Mutating a helical minibinder against an S4 domain protein

A phenylalanine at the very end of the target chain was the most distinctive residue of this site, offering both an aromatic ring and a terminal backbone to bind. The target was an RNA-binding S4 domain-containing protein from Spirochaetota.

Target sequence: MRIDKFLKISLIFKTRSSGDKLIDDNRVFINNKPTKSSSTVKIGDTILIITTDKKTTYQVKQILEKNVSKELAKTMYEIINEESNEF

Starting binder, 92 residues: MFKKVFKMFEKVIKAENVRKFKRGLRILIFLLKIVRKISKKKKRIKEIALIVMRIAQNMTGDDKEELDLYKDTIRNIKKKFERLIKEEAANQ

Predicted structure:
């Protein structure tokens, strides 16, 4: 599944444009590698998202494409780490 | 000095020299720390630095084929930094 679609369906971002902006700003890493909107994810992959205040690491637990409710969207990932950003 | 650092990245990616690429990242991080102390755009400088630091943390071993993955990222960082300098100069 494309990373931009995954972030939208899983409701990690409420809008597709929010996720695309972060990807274009190089704030999204899949398995410790930089991403493009066309990059893909699979079960077991890690997704790192860096904001100004924190960095959050998600692990892909399942891939759902149809009729994804808010409750089901939460099952698509697990947060495995979240840290404050310091510089 | 930043112009020389970004020009070095282009050469190092072509040469597939992972060691020099990682050293260039450390130099860039150091320079960003200095610039952040004097810049009015501290938040923007921090955002750029966090990305560079993460790239440096993610690079292990011999990643020659993966250097090309960072090419576009380095170009984006250069554009963001050049825009910041231009904006600060305009604001005097």
């Amino acid at each position: 599944m494309r990373i931009d679609k995954f972030l939208k369906i899983s409701l990690i971002f409420k809008t597709r444009s929010s996720g695309d902006k972060l990807i274009d700003d190089n704030r999204v890493f899949i398995n410790n590698k930089p991403t493009k909107s066309s990059s893909t994810v699979k079960i077991g992959d890690t997704i790192l998202i860096i904001t100004t205040d924190k960095k959050t690491t998600y692990q892909v637990k399942q891939i759902l494409e149809k009729n994804v409710s808010k409750e089901l969207a939460k099952t698509m990932y697990e947060i495995i780490n979240e840290e404050s950003n310091e510089f | 000095m930043f112009k020389k650092v970004f020009k070095m990245f282009e050469k190092v990616i072509k040469a597939e020299n992972v060691r020099k690429f990682k050293r260039g990242l450390r130099i860039l991080i150091f320079l960003l720390k200095i610039v952040r102390k004097i810049s009015k755009k501290k938040k923007r400088i921090k955002e750029i630095a966090l990305i560079v630091m993460r790239i440096a943390q993610n690079m292990t071993g011999d990643d020659k084929e993966e250097l090309d993955l960072y090419k576009d990222t380095i170009r984006n960082i250069k554009k963001k930094f050049e825009r910041l300098i231009k904006e600060e100069a305009a604001n005097q």

Every structure and binding effect here came from computation, and none from experiment. In the starting model, binder helix 2 met the target's terminal Phe87. Helix 3 crossed a hydrophobic strand patch formed by target Phe29, Leu48 and Ile50, and helix 4 lay along target Asp25, Asn26, Lys33 and Pro34.

1. On a quick pass, K46Y seemed neutral for predicted binding. Binder Lys46, in helix 3, had rested against target Asn85 and Phe87, whereas the tyrosine found no lasting partner and the binder sat differently. The contacts didn't explain why that cost so little. The starting sequence remained the best design so far.

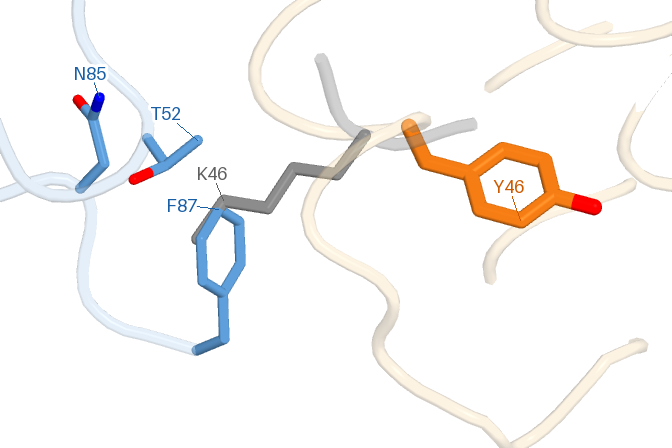
K46Y is shown near target Thr52, Asn85 and Phe87, with the old side chain gray, the new one orange and target residues blue. Throughout, dashed lines are the polar contacts of just the one model drawn; the description keeps to bonds found in a majority of the models.

2. Bearing the I29Y mutation, the binder was predicted to bind more strongly. Binder Ile29, in helix 2, had only grazed target Phe87, while the tyrosine lay against it, probably helped by its longer reach and aromatic face. The grip on Phe87 also rearranged: binder Lys46 took over the backbone hydrogen bond from Arg36, and Leu50 made contact as Ala49 and Met53 let go. I29Y was carried forward.

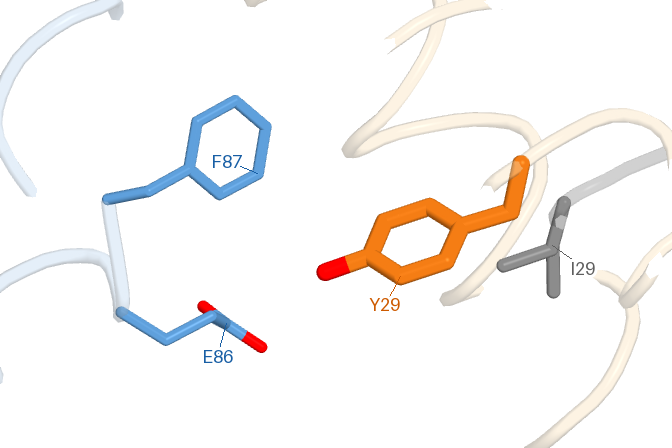
I29Y is shown with target Glu86 and Phe87.

3. K43S with E47Y was worth a look, because the pair severely impaired predicted binding. Both helix 3 residues had touched target Thr52, and binder Glu47 had also hydrogen-bonded to it and formed a salt bridge with target Arg27. The variant could not be placed reliably on the target, so there were no new contacts to read. Disturbing both partners of Thr52 may have been too much, but neither mutation could be blamed alone. Both were dropped.

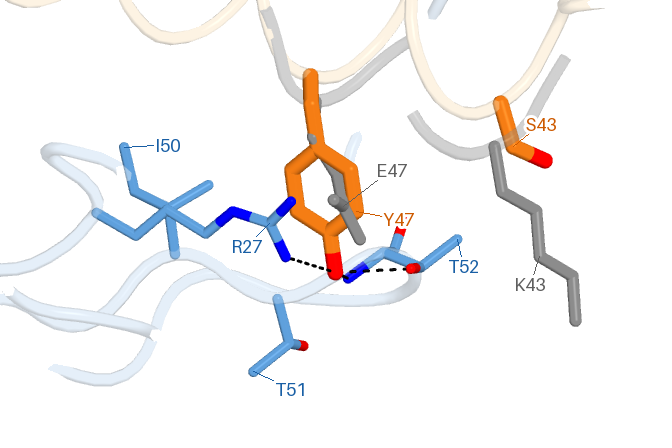
E47Y and K43S are shown with target Arg27, Ile50, Thr51 and Thr52.

4. The takeaway for I51W was that predicted binding deteriorated sharply. Binder Ile51, in helix 3, had nestled against target loop residues Asn26 and Arg27. With tryptophan there, no trustworthy arrangement of the complex emerged. The bulky indole plausibly had no room beside that loop, and the isoleucine stayed.

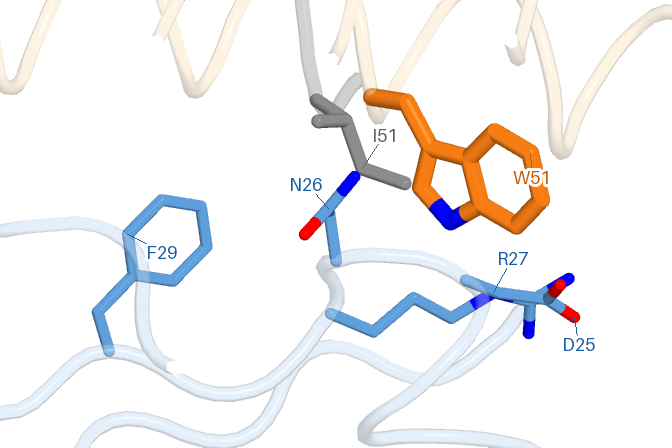
I51W is shown with target Asp25, Asn26, Arg27 and Phe29.

5. With K33M and E47K, the binder's modelled engagement with the target faded badly. Binder Lys33 had leaned on target Phe87 from helix 2, and binder Glu47 had paired with target Arg27. A lysine facing that arginine would be expected to repel it, though the lack of a dependable binding mode and the second mutation left this an inference. Neither was kept.

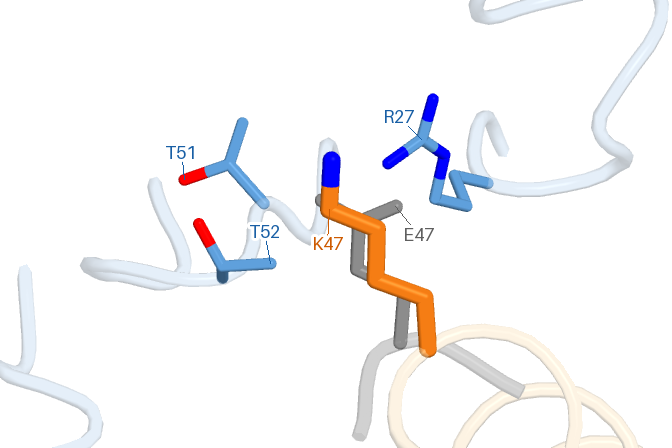
E47K is shown with target Arg27, Thr51 and Thr52.

6. The R54Q variant of the binder gained predicted affinity. Binder Arg54, in helix 3, had covered target Phe29, Leu48 and Ile50, and in the starting model its positive charge sat close to target Lys55. Glutamine covered the same patch and added a hydrogen bond to that lysine. It likely helped by replacing a repulsive neighbor with a neutral acceptor. R54Q joined I29Y in the best design so far.

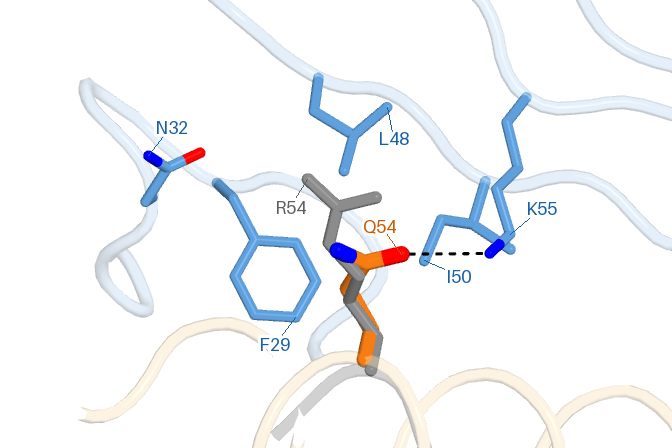
R54Q is shown with target Phe29, Asn32, Leu48, Ile50 and Lys55.

7. A quick pass on Y29M plus E66D suggested heavy damage to predicted binding. Methionine still reached target Phe87, but binder Lys46 lost its hydrogen bond to that residue and Leu50 slipped off it. In helix 4, the shorter Asp66 failed to keep Glu66's salt bridge with target Lys33. The missing ring, the missing charge pair or both could have been responsible, and the variant was discarded.

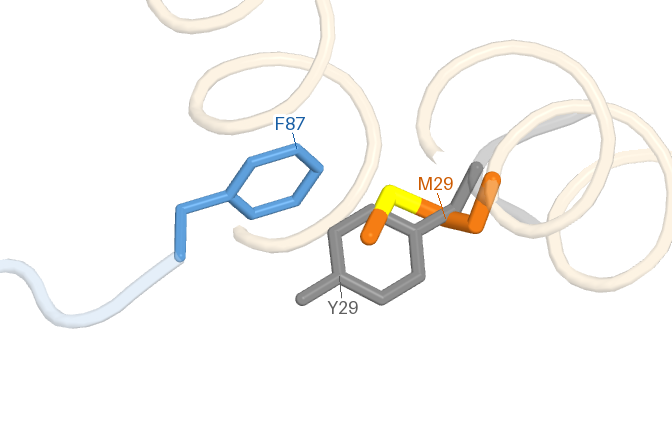
Y29M is shown with target Phe87.

8. Carrying E47I, T73A and I77Q, the binder was computed to hold the target more tightly. Binder Ile47 gave up the glutamate's salt bridge and hydrogen bond but fitted against target Arg27, Thr51 and Thr52, so the charge pair was evidently dispensable. In helix 4, Ala73 touched target Pro34 as well as Asn26. Binder Gln77 hydrogen-bonded to target Asn26 and the Asp25 backbone, where isoleucine had merely rested on Asn26, and binder Tyr70 gained a bond to the target's Asn32 backbone. A small residue beside an amide may have let helix 4 settle onto this polar surface. All three were carried forward, with the credit unresolved.

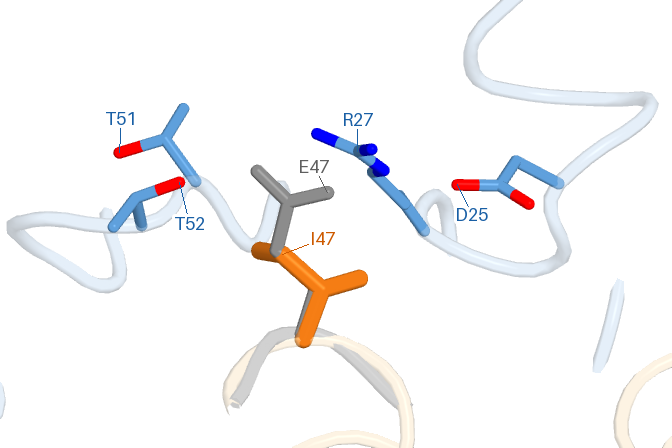
E47I is shown with target Asp25, Arg27, Thr51 and Thr52.

9. I55G, Y70S and A73L deserved a look, because together they greatly weakened modelled binding. Binder Gly55, in helix 3, hardly reached target Phe29, which isoleucine had covered. Binder Ser70 lost the tyrosine's bond to the target's Asn32 backbone and most of its contact with Pro34. The larger Leu73 did extend to target Phe29, but apparently could not make up for two trimmed side chains, and may have been a burden itself. None was kept.

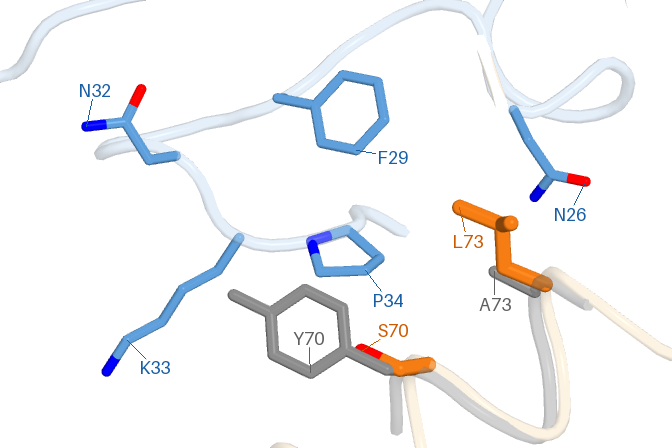
A73L and Y70S are shown with target Asn26, Phe29, Asn32, Lys33 and Pro34.

10. For I51V with M53E, the takeaway was that predicted binding improved. Binder Val51 kept the contact with target Asn26 using a smaller branched side chain. Nearby in helix 3, Met53 had lacked a consistent partner, whereas Glu53 formed a salt bridge with target Lys55. Binder Lys80 also gained one with target Asp24. The new charge pairs were a plausible cause, although neither mutation was tested alone. Both entered the best design so far.

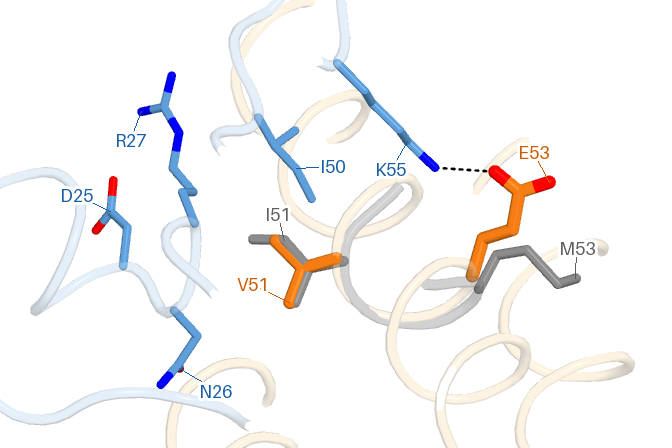
I51V and M53E are shown with target Asp25, Asn26, Arg27, Ile50 and Lys55.

11. With Q54L and A73T, the binder's engagement was predicted to fall off steeply. Binder Leu54 still touched target Phe29 and Leu48, but lost Ile50 and the hydrogen bond to Lys55. Binder Thr73 lacked alanine's contact with target Pro34, and binder Asn58 lost its bond to the target's Asn32 backbone. A hydrophobic patch bordered by lysine may suit a polar tip better than plain hydrocarbon, though the threonine could have shared the blame. Gln54 and Ala73 stayed.

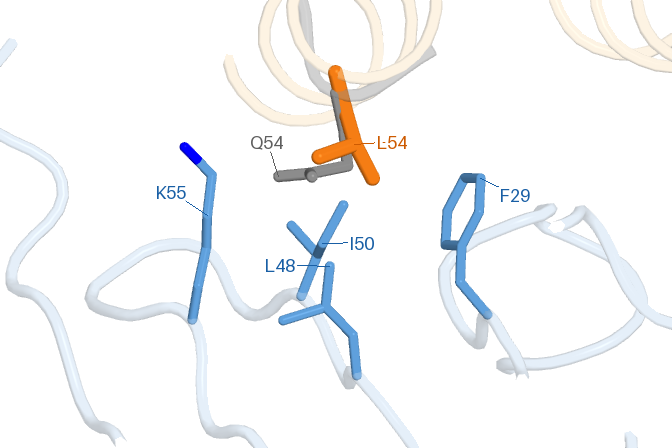
Q54L is shown with target Phe29, Leu48, Ile50 and Lys55.

12. The E66Y variant lost affinity in the prediction. By this stage binder Glu66 only brushed target Lys33, and tyrosine made fuller contact. However, binder Leu69 came off that lysine, and binder Lys46 lost both its contact with target Thr52 and its bond to the Phe87 backbone. The local gain seemed outweighed by those losses, or by removing a negative charge near a lysine. The mutation was dropped.

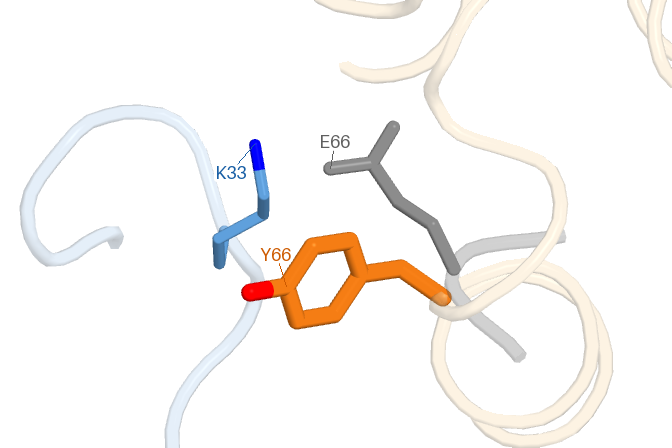
E66Y is shown with target Lys33.

13. At a glance, L50Q seemed to hurt computed binding a great deal. From helix 3, binder Leu50 had spanned target Ile50, Asn85 and Phe87, and glutamine retained only Asn85. Binder Lys46 and Ile47 also parted from target Thr52. An amide was probably a poor match between two hydrophobic side chains, where it would shed water for little return. Leucine was retained.

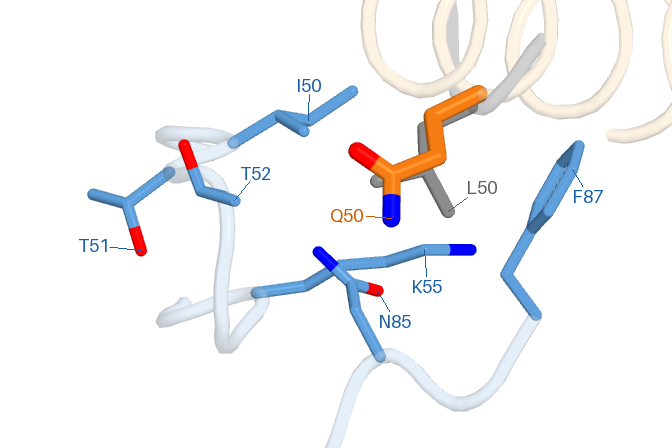
L50Q is shown with target Ile50, Thr51, Thr52, Lys55, Asn85 and Phe87.

14. Bearing I47D and N58M, the binder was expected to bind less strongly. Binder Asp47 kept isoleucine's contacts and restored a salt bridge to target Arg27 and a hydrogen bond to Thr52. Farther along helix 3, Met58 reached target Phe29 but could not replace asparagine's bond to the Asn32 backbone, and binder Lys80 lost its pairing with target Asp24. The polar bonds gained apparently did not repay those lost, though the two effects couldn't be separated. Neither was kept.

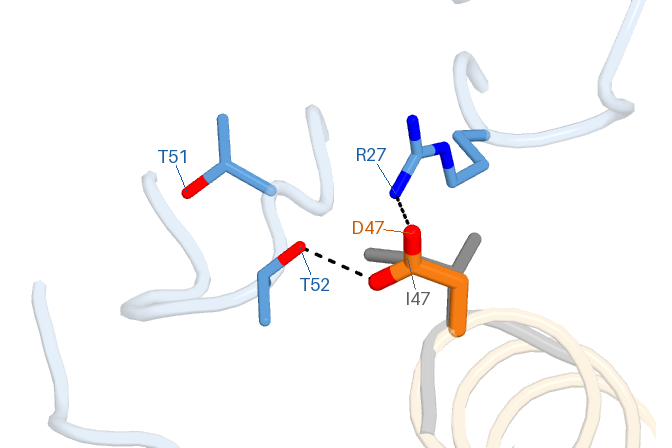
I47D is shown with target Arg27, Thr51 and Thr52.

15. F6I, I55L and K79R merited a look, because they left predicted binding about where it was. Binder positions 6, in helix 1, and 79, in helix 4, had no persistent target contact before or after. Binder Leu55 lay on target Phe29 as isoleucine had, consistent with a swap between similarly sized hydrocarbons. The best design so far was unchanged.

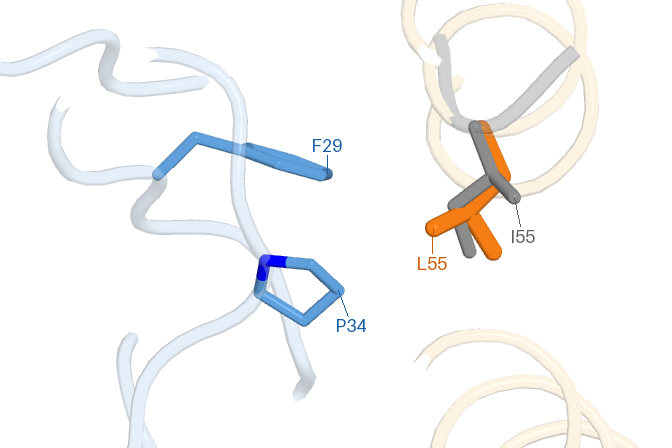
I55L is shown with target Phe29 and Pro34.

16. The V51Q variant's predicted engagement with the target dropped sharply. Where binder Val51 had rested on target Asn26, glutamine hydrogen-bonded to the backbone of Asp25 and Asn26. Meanwhile, binder Tyr29 lost target Phe87 and binder Lys46 lost target Thr52. Accommodating the longer side chain may have shifted the binder, which would agree with the tryptophan result in suggesting limited room. Valine stayed.

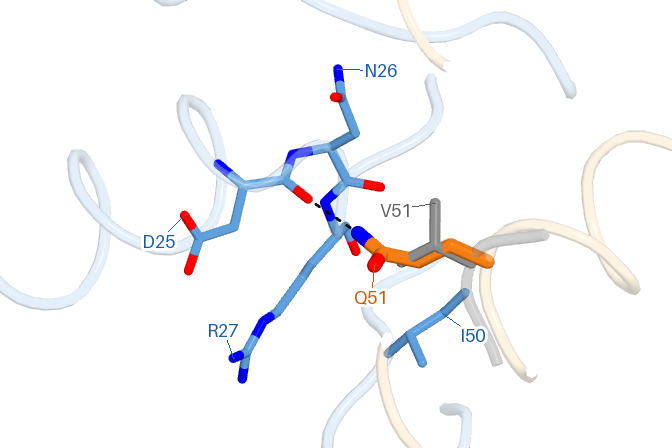
V51Q is shown with target Asp25, Asn26, Arg27 and Ile50.

The best design overall was variant 10, carrying I29Y, E47I, I51V, M53E, R54Q, T73A and I77Q. It was predicted to bind far better than the starting design, and its interface was modelled with confidence.

Final sequence: MFKKVFKMFEKVIKAENVRKFKRGLRILYFLLKIVRKISKKKKRIKIIALVVEQIAQNMTGDDKEELDLYKDAIRNQKKKFERLIKEEAANQ

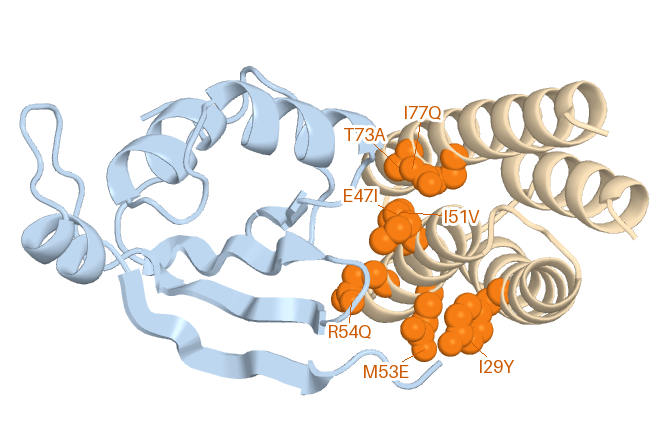
The whole final complex is shown with the target pale blue, the binder pale orange and side chains that differ from the start as orange spheres.

As for what this target wanted, the predictions favored enclosing its Phe87 with an aromatic residue at binder position 29 and a hydrophobic leucine at 50. Over the target's strand patch, they favored glutamine at binder position 54 and isoleucine or leucine at 55, with binder Gln54 and Glu53 both engaging target Lys55. Beside target Asn26 and Arg27, the preferred binder residues were compact and nonpolar: Ile47, Val51 and Ala73. Binder Asn58, Tyr70, Asn76, Gln77 and Lys80 supplied polar bonds to the target's Asp24 to Asn26 stretch and Asn32. Several of these choices, including those at 47, 53, 73 and 77, were supported only in combination.

The predictions argued against long or bulky side chains at binder position 51, a polar residue at 50 and tyrosine at 66. More tentatively, they disfavored lysine at 47 and trimming 55 and 70. An extra hydrogen bond or salt bridge was no guarantee of better predicted binding when contacts elsewhere gave way.